The target is MraZ, a bacterial transcriptional regulator, here from Rhodospirillales. Its site combines helices, strands and loops into a surface where hydrophobic patches lie among polar and charged side chains. All structures and binding outcomes described here are computed predictions, not measurements.

The target sequence, which may represent one domain of the protein, is: MALFTGTFENKVDQKGRVSLPADYRDLLSDNGNRSFYIFPSPNADCLEACDETFMQRVADSIEEQAAMFSEEEQGLSYIISNARRVSYDSTGRFVLPAEFADYAGISNLAVFVGMAARFQIWQPDAHKASLPDRRNQARGLTLKLKRPGADQ

The starting design is a 63-residue minibinder: HMTKAEKKQRLSDAWNQLWAAAFIEKQAEARYKEEGEGAEELAEAEREFEQAMRDFFEALRDQ

Computed backbone of the complex, before any changes:
């Protein structure tokens, strides 16, 4: 599993192209595919991003739970229904889909924020405004990441 | 009865727990594949991920 860390700001050009942080590009290229998934965050004004392994795990979970609780699948499919696979080139540039840029309010600058198993893509001012809430959430997440097998 | 703020916090917590469970499950899987042991630990991590998915669904539905 990729471990995304750090905060990086990159420019978005007029065609919607933006570079992944170099560290994230390296983490995403383990299987030779130059792609990842982006979807709107369910709880923040940002985009969530993850590798194919997580998307497959989510798909497997939805299929398994559908066999048990079919009427409740609409919420379980939120991630799958909203996700887009995007490809990046050998230098790490990808096209940010216009509808996602609009959702996050991204125009000419994007902030990439590592969240361990995933990363987020923010408009800079929205990210700055979110910092008090994120400090509180990080305290809760830290407790879960202290399991003995969580070393990098 | 939950307030709007409490519902939002519950959704945020459920979302973060889902990703934490996914990370823990992947680490348990890697250890099992590498060492050939820890099948019970992996099974527990899988159950925790499935529970976190259900918790996220419930929190999202209640918005």
């Amino acid at each position: 599993m990729a471990l995304f860390t750090g905060t990086f700001e990159n420019k978005v050009d007029q065609k919607g192209r933006v570079s992944l942080p170099a560290d994230y590009r390296d983490l995403l290229s383990d299987n030779g595919n130059r792609s990842f998934y982006i979807f709107p965050s369910p709880n923040a004004d940002c985009l969530e991003a993850c590798d194919e392994t997580f998307m497959q795990r989510v798909a497997d979970s939805i299929e398994e739970q559908a066999a048990m609780f079919s009427e409740e699948e609409q919420g379980l499919s939120y991630i799958i229904s909203n996700a887009r696979r995007v490809s990046y080139d050998s230098t790490g540039r990808f096209v940010l889909p216009a509808e996602f840029a609009d959702y996050a309010g991204i125009s000419n600058l994007a902030v990439f924020v590592g969240m361990a198993a995933r990363f987020q893509i923010w408009q800079p001012d929205a990210h700055k405004a979110s910092l008090p809430d994120r400090r509180n959430q990080a305290r809760g997440l830290t407790l879960k990441l202290k399991r003995p097998g969580a070393d990098q | 009865h939950m307030t709007k703020a409490e519902k939002k916090q519950r959704l945020s917590d459920a979302w973060n727990q889902l990703w934490a469970a996914a990370f823990i499950e992947k680490q348990a899987e890697a250890r099992y594949k590498e060492e050939g042991e820890g099948a019970e630990e992996l099974a527990e991590a899988e159950r925790e991920f499935e529970q976190a998915m259900r918790d996220f669904f419930e929190a999202l539905r209640d918005q």

The binder lays two helices across the site. The first runs from target Pro42 and Asn43, over Phe39 and Phe54, to Met1. The second meets target Arg57, Ser61 and Gln65, and reaches Gly75, Leu76 and Tyr78. Each round makes one or more replacements in the running best, initially the starting design, and is compared with it.

## Round 1: W15F and F23L

The predicted effect of W15F and F23L on binding is an improvement, and both are carried forward. Both lie in the first helix. Binder Phe15 keeps the tryptophan's packing on target Phe39, Pro42 and Glu48, but gives up Asn43, Ile79 and a hydrogen bond to Glu48. Binder Leu23 retains target Ala117 while losing Met1 and Leu3. Elsewhere, binder Leu11 gains target Pro42 and binder Leu18 gains target Phe54, so the smaller side chains may let the helix settle better.

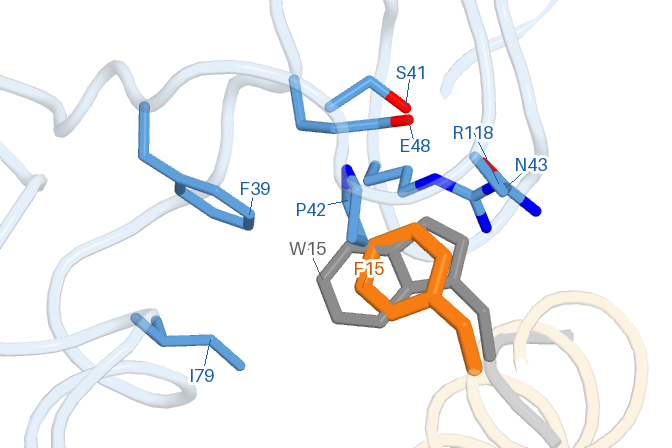
W15F beside target Phe39, Pro42 and Glu48, with the old side chain in gray, the new one in orange and target residues in blue. Dashes in these pictures mark polar contacts in a single prediction; only those that persist from model to model count as bonds in the text.

## Round 2: W19A and F56Y

With W19A and F56Y, modelled target engagement falls far below that of the running best. Binder Trp19, in the first helix, spans target Phe39, Cys50, Phe54, Ala117 and Arg118, whereas alanine reaches only Phe54. In the second helix, binder Tyr56 keeps target Ile79 but loses Pro42, and the binder as a whole shifts. Removing the broad indole ring is the likelier cause, although neither replacement is tested alone.

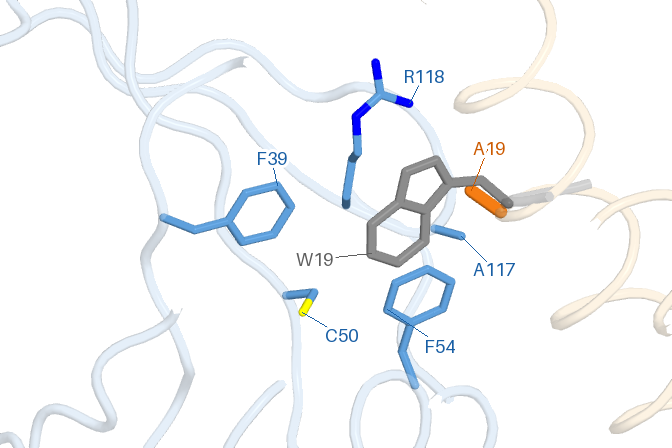
W19A with target Phe39, Cys50, Phe54, Ala117 and Arg118.

## Round 3: F49Y and F57N

F49Y and F57N are predicted to make the binder far less potent at binding the target. Both sit in the second helix, where binder Tyr49 packs against target Arg57 as phenylalanine does. Binder Phe57 covers target Phe69, Glu73, Gly75 and Leu76, but asparagine only grazes Gln65 and Ser77. A short polar amide probably suits this patch poorly, though the tyrosine may share responsibility.

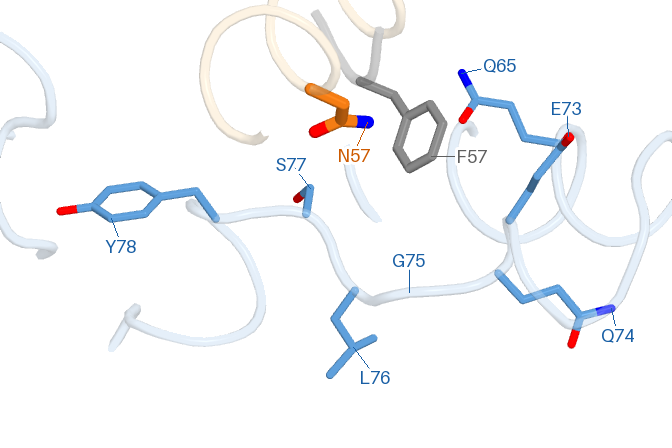
F57N near target Gln65, Gly75, Leu76 and Ser77.

## Round 4: Q9L and E50Y

Computed binding after Q9L and E50Y is greatly reduced. Binder position 9, in the first helix, goes from no stable contact to brushing target Asn136. In the second helix, binder Glu50 forms a salt bridge with target Arg57 and hydrogen bonds to Ser61 and Gln65. Tyrosine trades these for packing and a hydrogen bond to target Glu64. Losing the carboxylate's polar network plausibly outweighs relief from the like charge of Glu64.

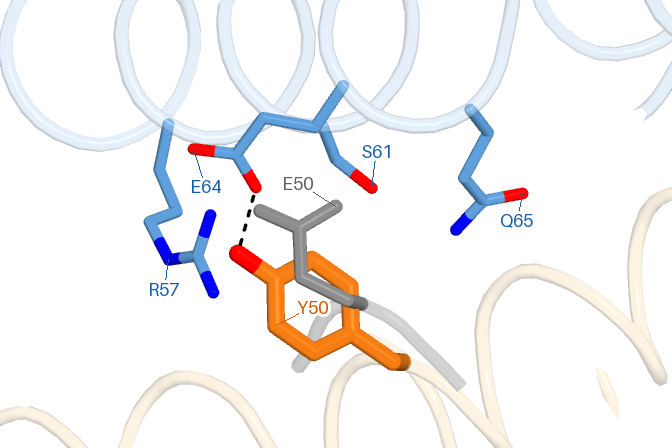
E50Y among target Arg57, Ser61, Glu64 and Gln65.

## Round 5: K26Q

Introduced into the binder, K26Q leaves predicted affinity about the same, and the running best stands. Binder Lys26, late in the first helix, rests against target Met1, while glutamine only skims Met1 and Thr53. This peripheral contact appears to matter little.

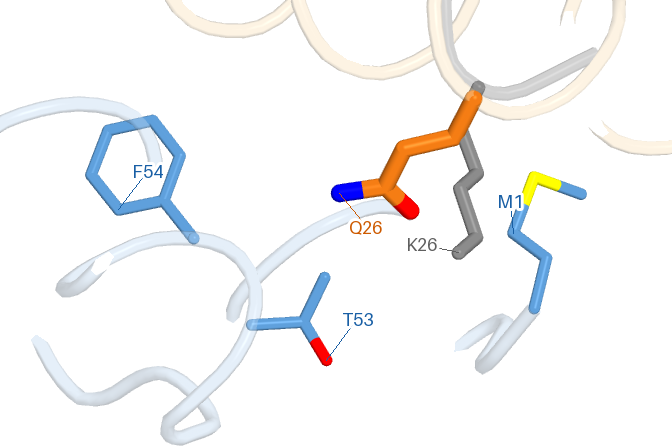
K26Q next to target Met1 and Thr53.

## Round 6: E25D and F49Y

The modelled effect of E25D and F49Y on binding is a large reduction. In the running best, binder Glu25 and Phe49 meet target Arg57 from opposite helices, both packing on it and the glutamate adding a salt bridge. The variant cannot be placed reliably on the target, so its contacts are unknown. Aspartate may be too short for the bridge, or the tyrosine hydroxyl may be unwelcome, since F49Y also features in the decline of round 3.

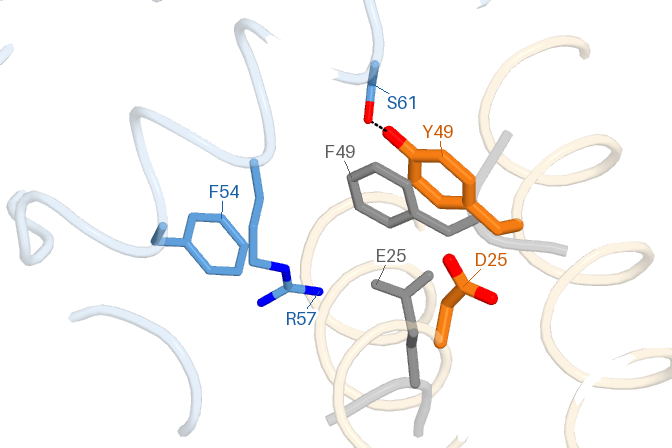
F49Y and E25D around target Phe54, Arg57 and Ser61.

## Round 7: N16T and L60A

Predicted target engagement with N16T and L60A is reduced relative to the running best. Binder position 16, in the first helix, has only glancing contact with target Asn43 either way. Binder Leu60, near the end of the second helix, packs against target Tyr78, while alanine merely brushes Gly75. The lost hydrophobic contact is a reasonable explanation, although the threonine may contribute.

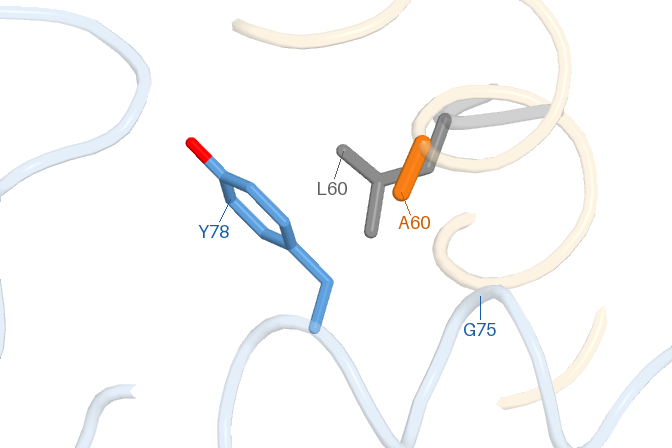
L60A beside target Gly75 and Tyr78.

## Round 8: F57M

F57M is expected to leave the binder about as potent as the running best, and is not retained. Binder Met57 loses the ring's contacts with target Phe69 and Glu73 but still covers Gly75 and Leu76. Read alongside the asparagine of round 3, this suggests that the position needs hydrophobic bulk more than aromaticity.

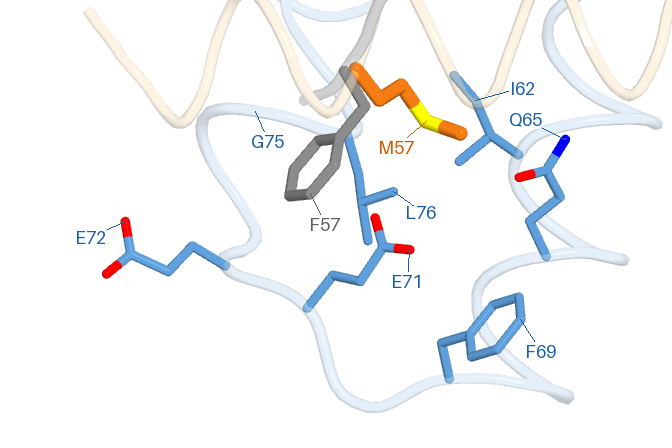
F57M with target Phe69, Gly75 and Leu76.

## Round 9: R61K

Modelled binding after R61K is essentially unchanged, so arginine stays. Binder Arg61, at the end of the second helix, forms a salt bridge with target Glu72 in the starting design but has no persistent contact in the running best. Lysine keeps the charge and likewise finds no lasting partner.

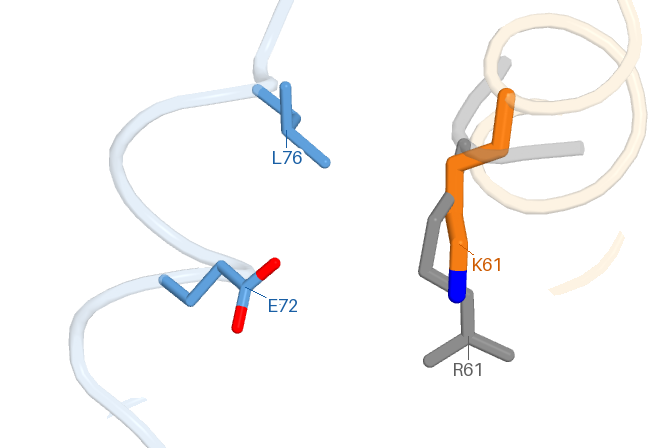
R61K in the vicinity of target Glu72 and Leu76.

## Round 10: S12Q, W19D and E25H

Together, S12Q, W19D and E25H give a predicted affinity that is severely compromised. All three alter contact residues of the first helix: binder Ser12 hydrogen-bonds to target Asn43, binder Trp19 covers the patch around target Phe54, and binder Glu25 pairs with target Arg57. No dependable arrangement of the complex emerges. A carboxylate on a largely nonpolar patch and the removal of an acid beside Arg57 are both plausible causes.

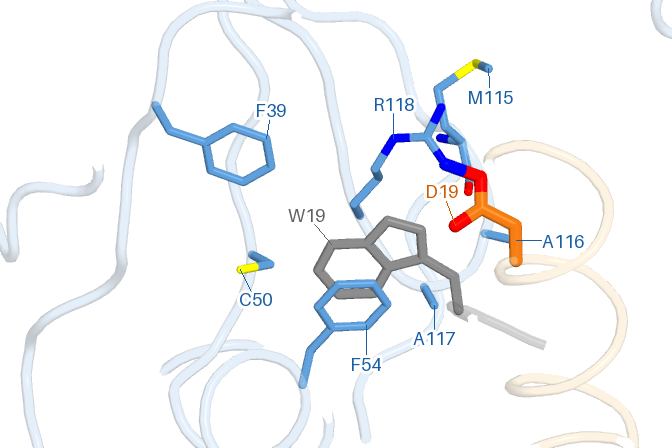
W19D facing target Phe39, Cys50, Phe54 and Arg118.

## Round 11: S12N, E50D and M53L

The computed effect of S12N, E50D and M53L on binding is an improvement, and all three enter the running best. Binder Asn12 preserves the hydrogen bond to target Asn43. In the second helix, binder Asp50 keeps the salt bridge with target Arg57 and the hydrogen bond to Ser61. Binder Leu53 packs on target Val58, without methionine's reach to Ser61 and Leu76. Meanwhile binder Glu46 gains a backbone hydrogen bond with target Arg57, and binder Phe49 reaches target Phe54. Shorter side chains may seat this helix more snugly, but no single replacement can be credited.

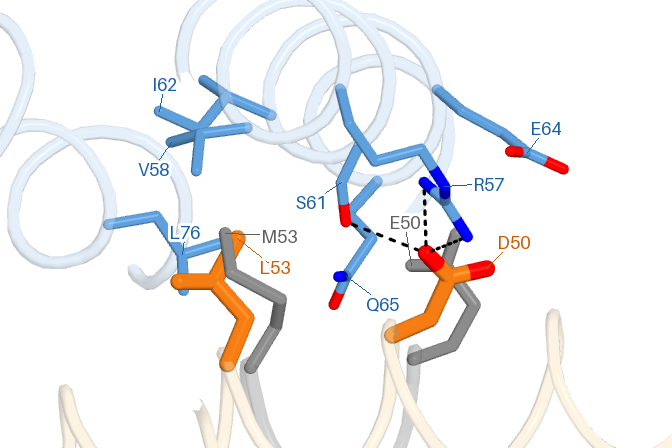
E50D and M53L against target Arg57, Val58, Ser61 and Gln65.

## Round 12: L42Y

With L42Y, predicted target engagement is comparable to the running best, which stays in place. Binder position 42 lies in the second helix, away from the interface, and neither side chain holds a contact with the target. Binder Phe57 trades target Gly75 and Leu76 for Ser77, with no evident net effect.

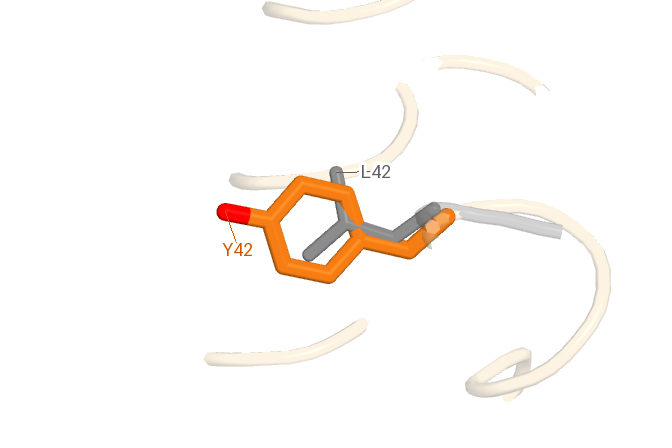
L42Y, with no target residue close enough to be drawn.

## Round 13: F49D

F49D is predicted to render the binder far less potent at binding the target. Binder Phe49 packs against target Phe54 and Arg57, and with aspartate the complex has no reliable modelled structure. An acid might seem a natural partner for arginine, but this lone replacement suggests that the position needs a nonpolar ring against Phe54 and the arginine's hydrocarbon stem.

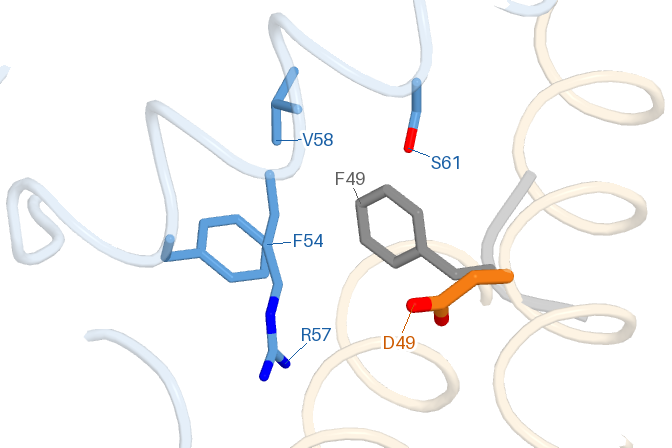
F49D near target Phe54, Arg57, Val58 and Ser61.

## Round 14: F15W and L23F

Predicted binding after F15W and L23F, which reverse round 1, is reduced. Binder Trp15 regains target Asn43, Ile79 and the hydrogen bond to Glu48, while binder Phe23 packs on target Met1, which leucine only grazes. These added contacts do not explain the decline, but both rounds favor Phe15 and Leu23 as a pair.

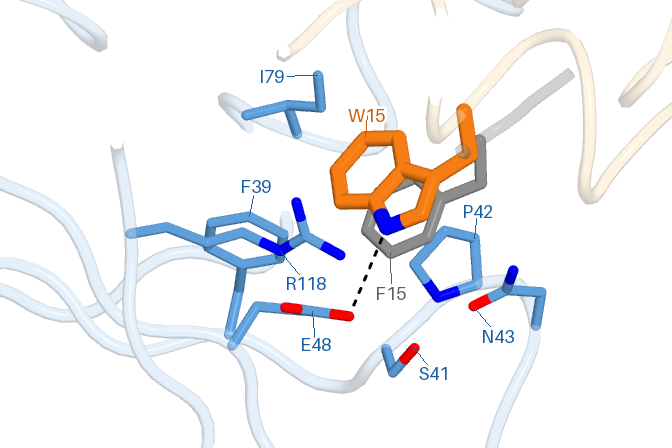
F15W with target Phe39, Pro42, Asn43, Glu48 and Ile79.

## Round 15: K26Q

Introduced into the current running best, K26Q gives a modelled affinity that is roughly conserved, and lysine is kept. Binder Lys26 now forms a salt bridge with target Asp51, which glutamine exchanges for packing on target Met1. As in round 5, the charge seems dispensable, perhaps because a salt bridge at the rim competes with water.

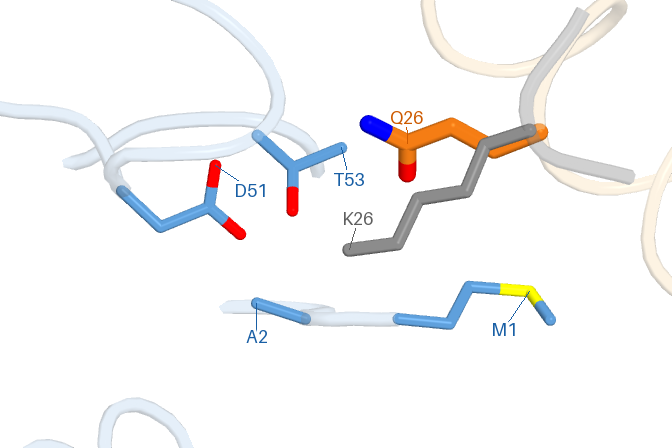
K26Q beside target Met1, Asp51 and Thr53.

## Round 16: A22F

The predicted effect of A22F on binding is an improvement, and the replacement is kept. Binder Ala22, in the first helix, touches only target Phe54. Phenylalanine keeps that contact and adds target Met1, Thr53, Arg57 and Ala117, while binder Lys26 gains target Thr53. The ring apparently fills space that the methyl group leaves empty.

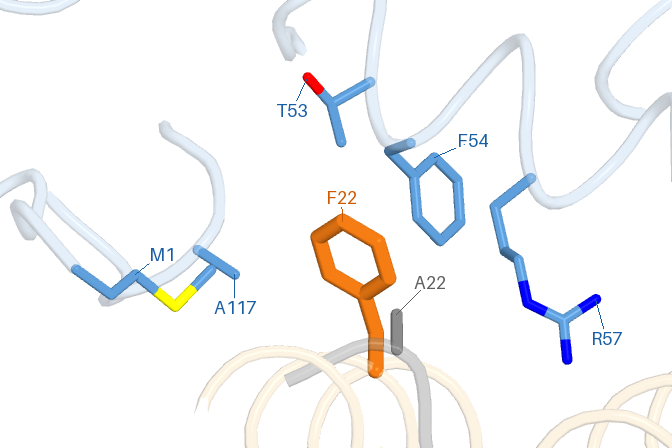
A22F surrounded by target Met1, Thr53, Phe54, Arg57 and Ala117.

## The final design

The best design overall comes from round 16 and carries S12N, W15F, A22F, F23L, E50D and M53L. It is predicted to bind far better than the starting design, with a confidently modelled interface.

Its sequence is: HMTKAEKKQRLNDAFNQLWAAFLIEKQAEARYKEEGEGAEELAEAEREFDQALRDFFEALRDQ

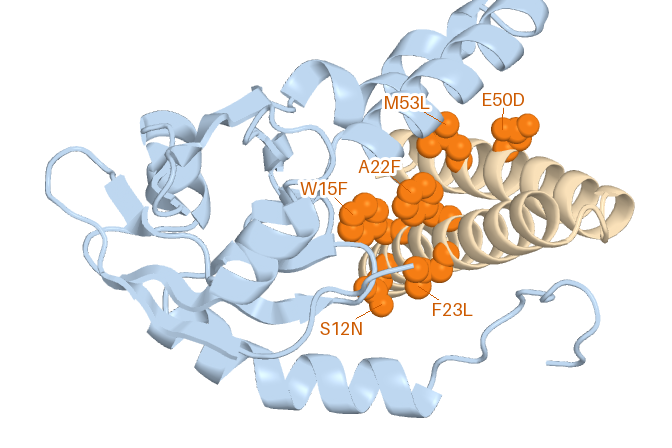
The whole final complex, with the target in pale blue, the binder in pale orange and side chains that differ from the start as orange spheres.

## What the target wants from a binder

The predictions favor an aromatic cluster around target Phe54, made of binder Trp19, Phe22 and Phe49, with the clearest single-replacement evidence at positions 22 and 49. Beside it, target Arg57 appears best served by acids at binder positions 25 and 50, the latter also bonding to target Ser61.

Along the first helix, the predictions favor binder Phe15 over target Phe39 and Pro42, paired with binder Leu23, and a small hydrogen-bonding residue at position 12 for target Asn43. Along the second, they favor hydrophobic side chains: Leu53 on target Val58, Phe56 on target Pro42 and Ile79, phenylalanine or methionine at 57 on target Gly75 and Leu76, and Leu60 on target Tyr78. Binder positions 26, 42 and 61 tolerate the replacements tried.

The predictions argue most directly against aspartate at binder position 49. Less certainly, because these replacements come in combinations, they disfavor shrinking Trp19 or Leu60, placing a small polar residue at 57, adding a hydroxyl to Phe49, and disturbing the acidic partners of target Arg57.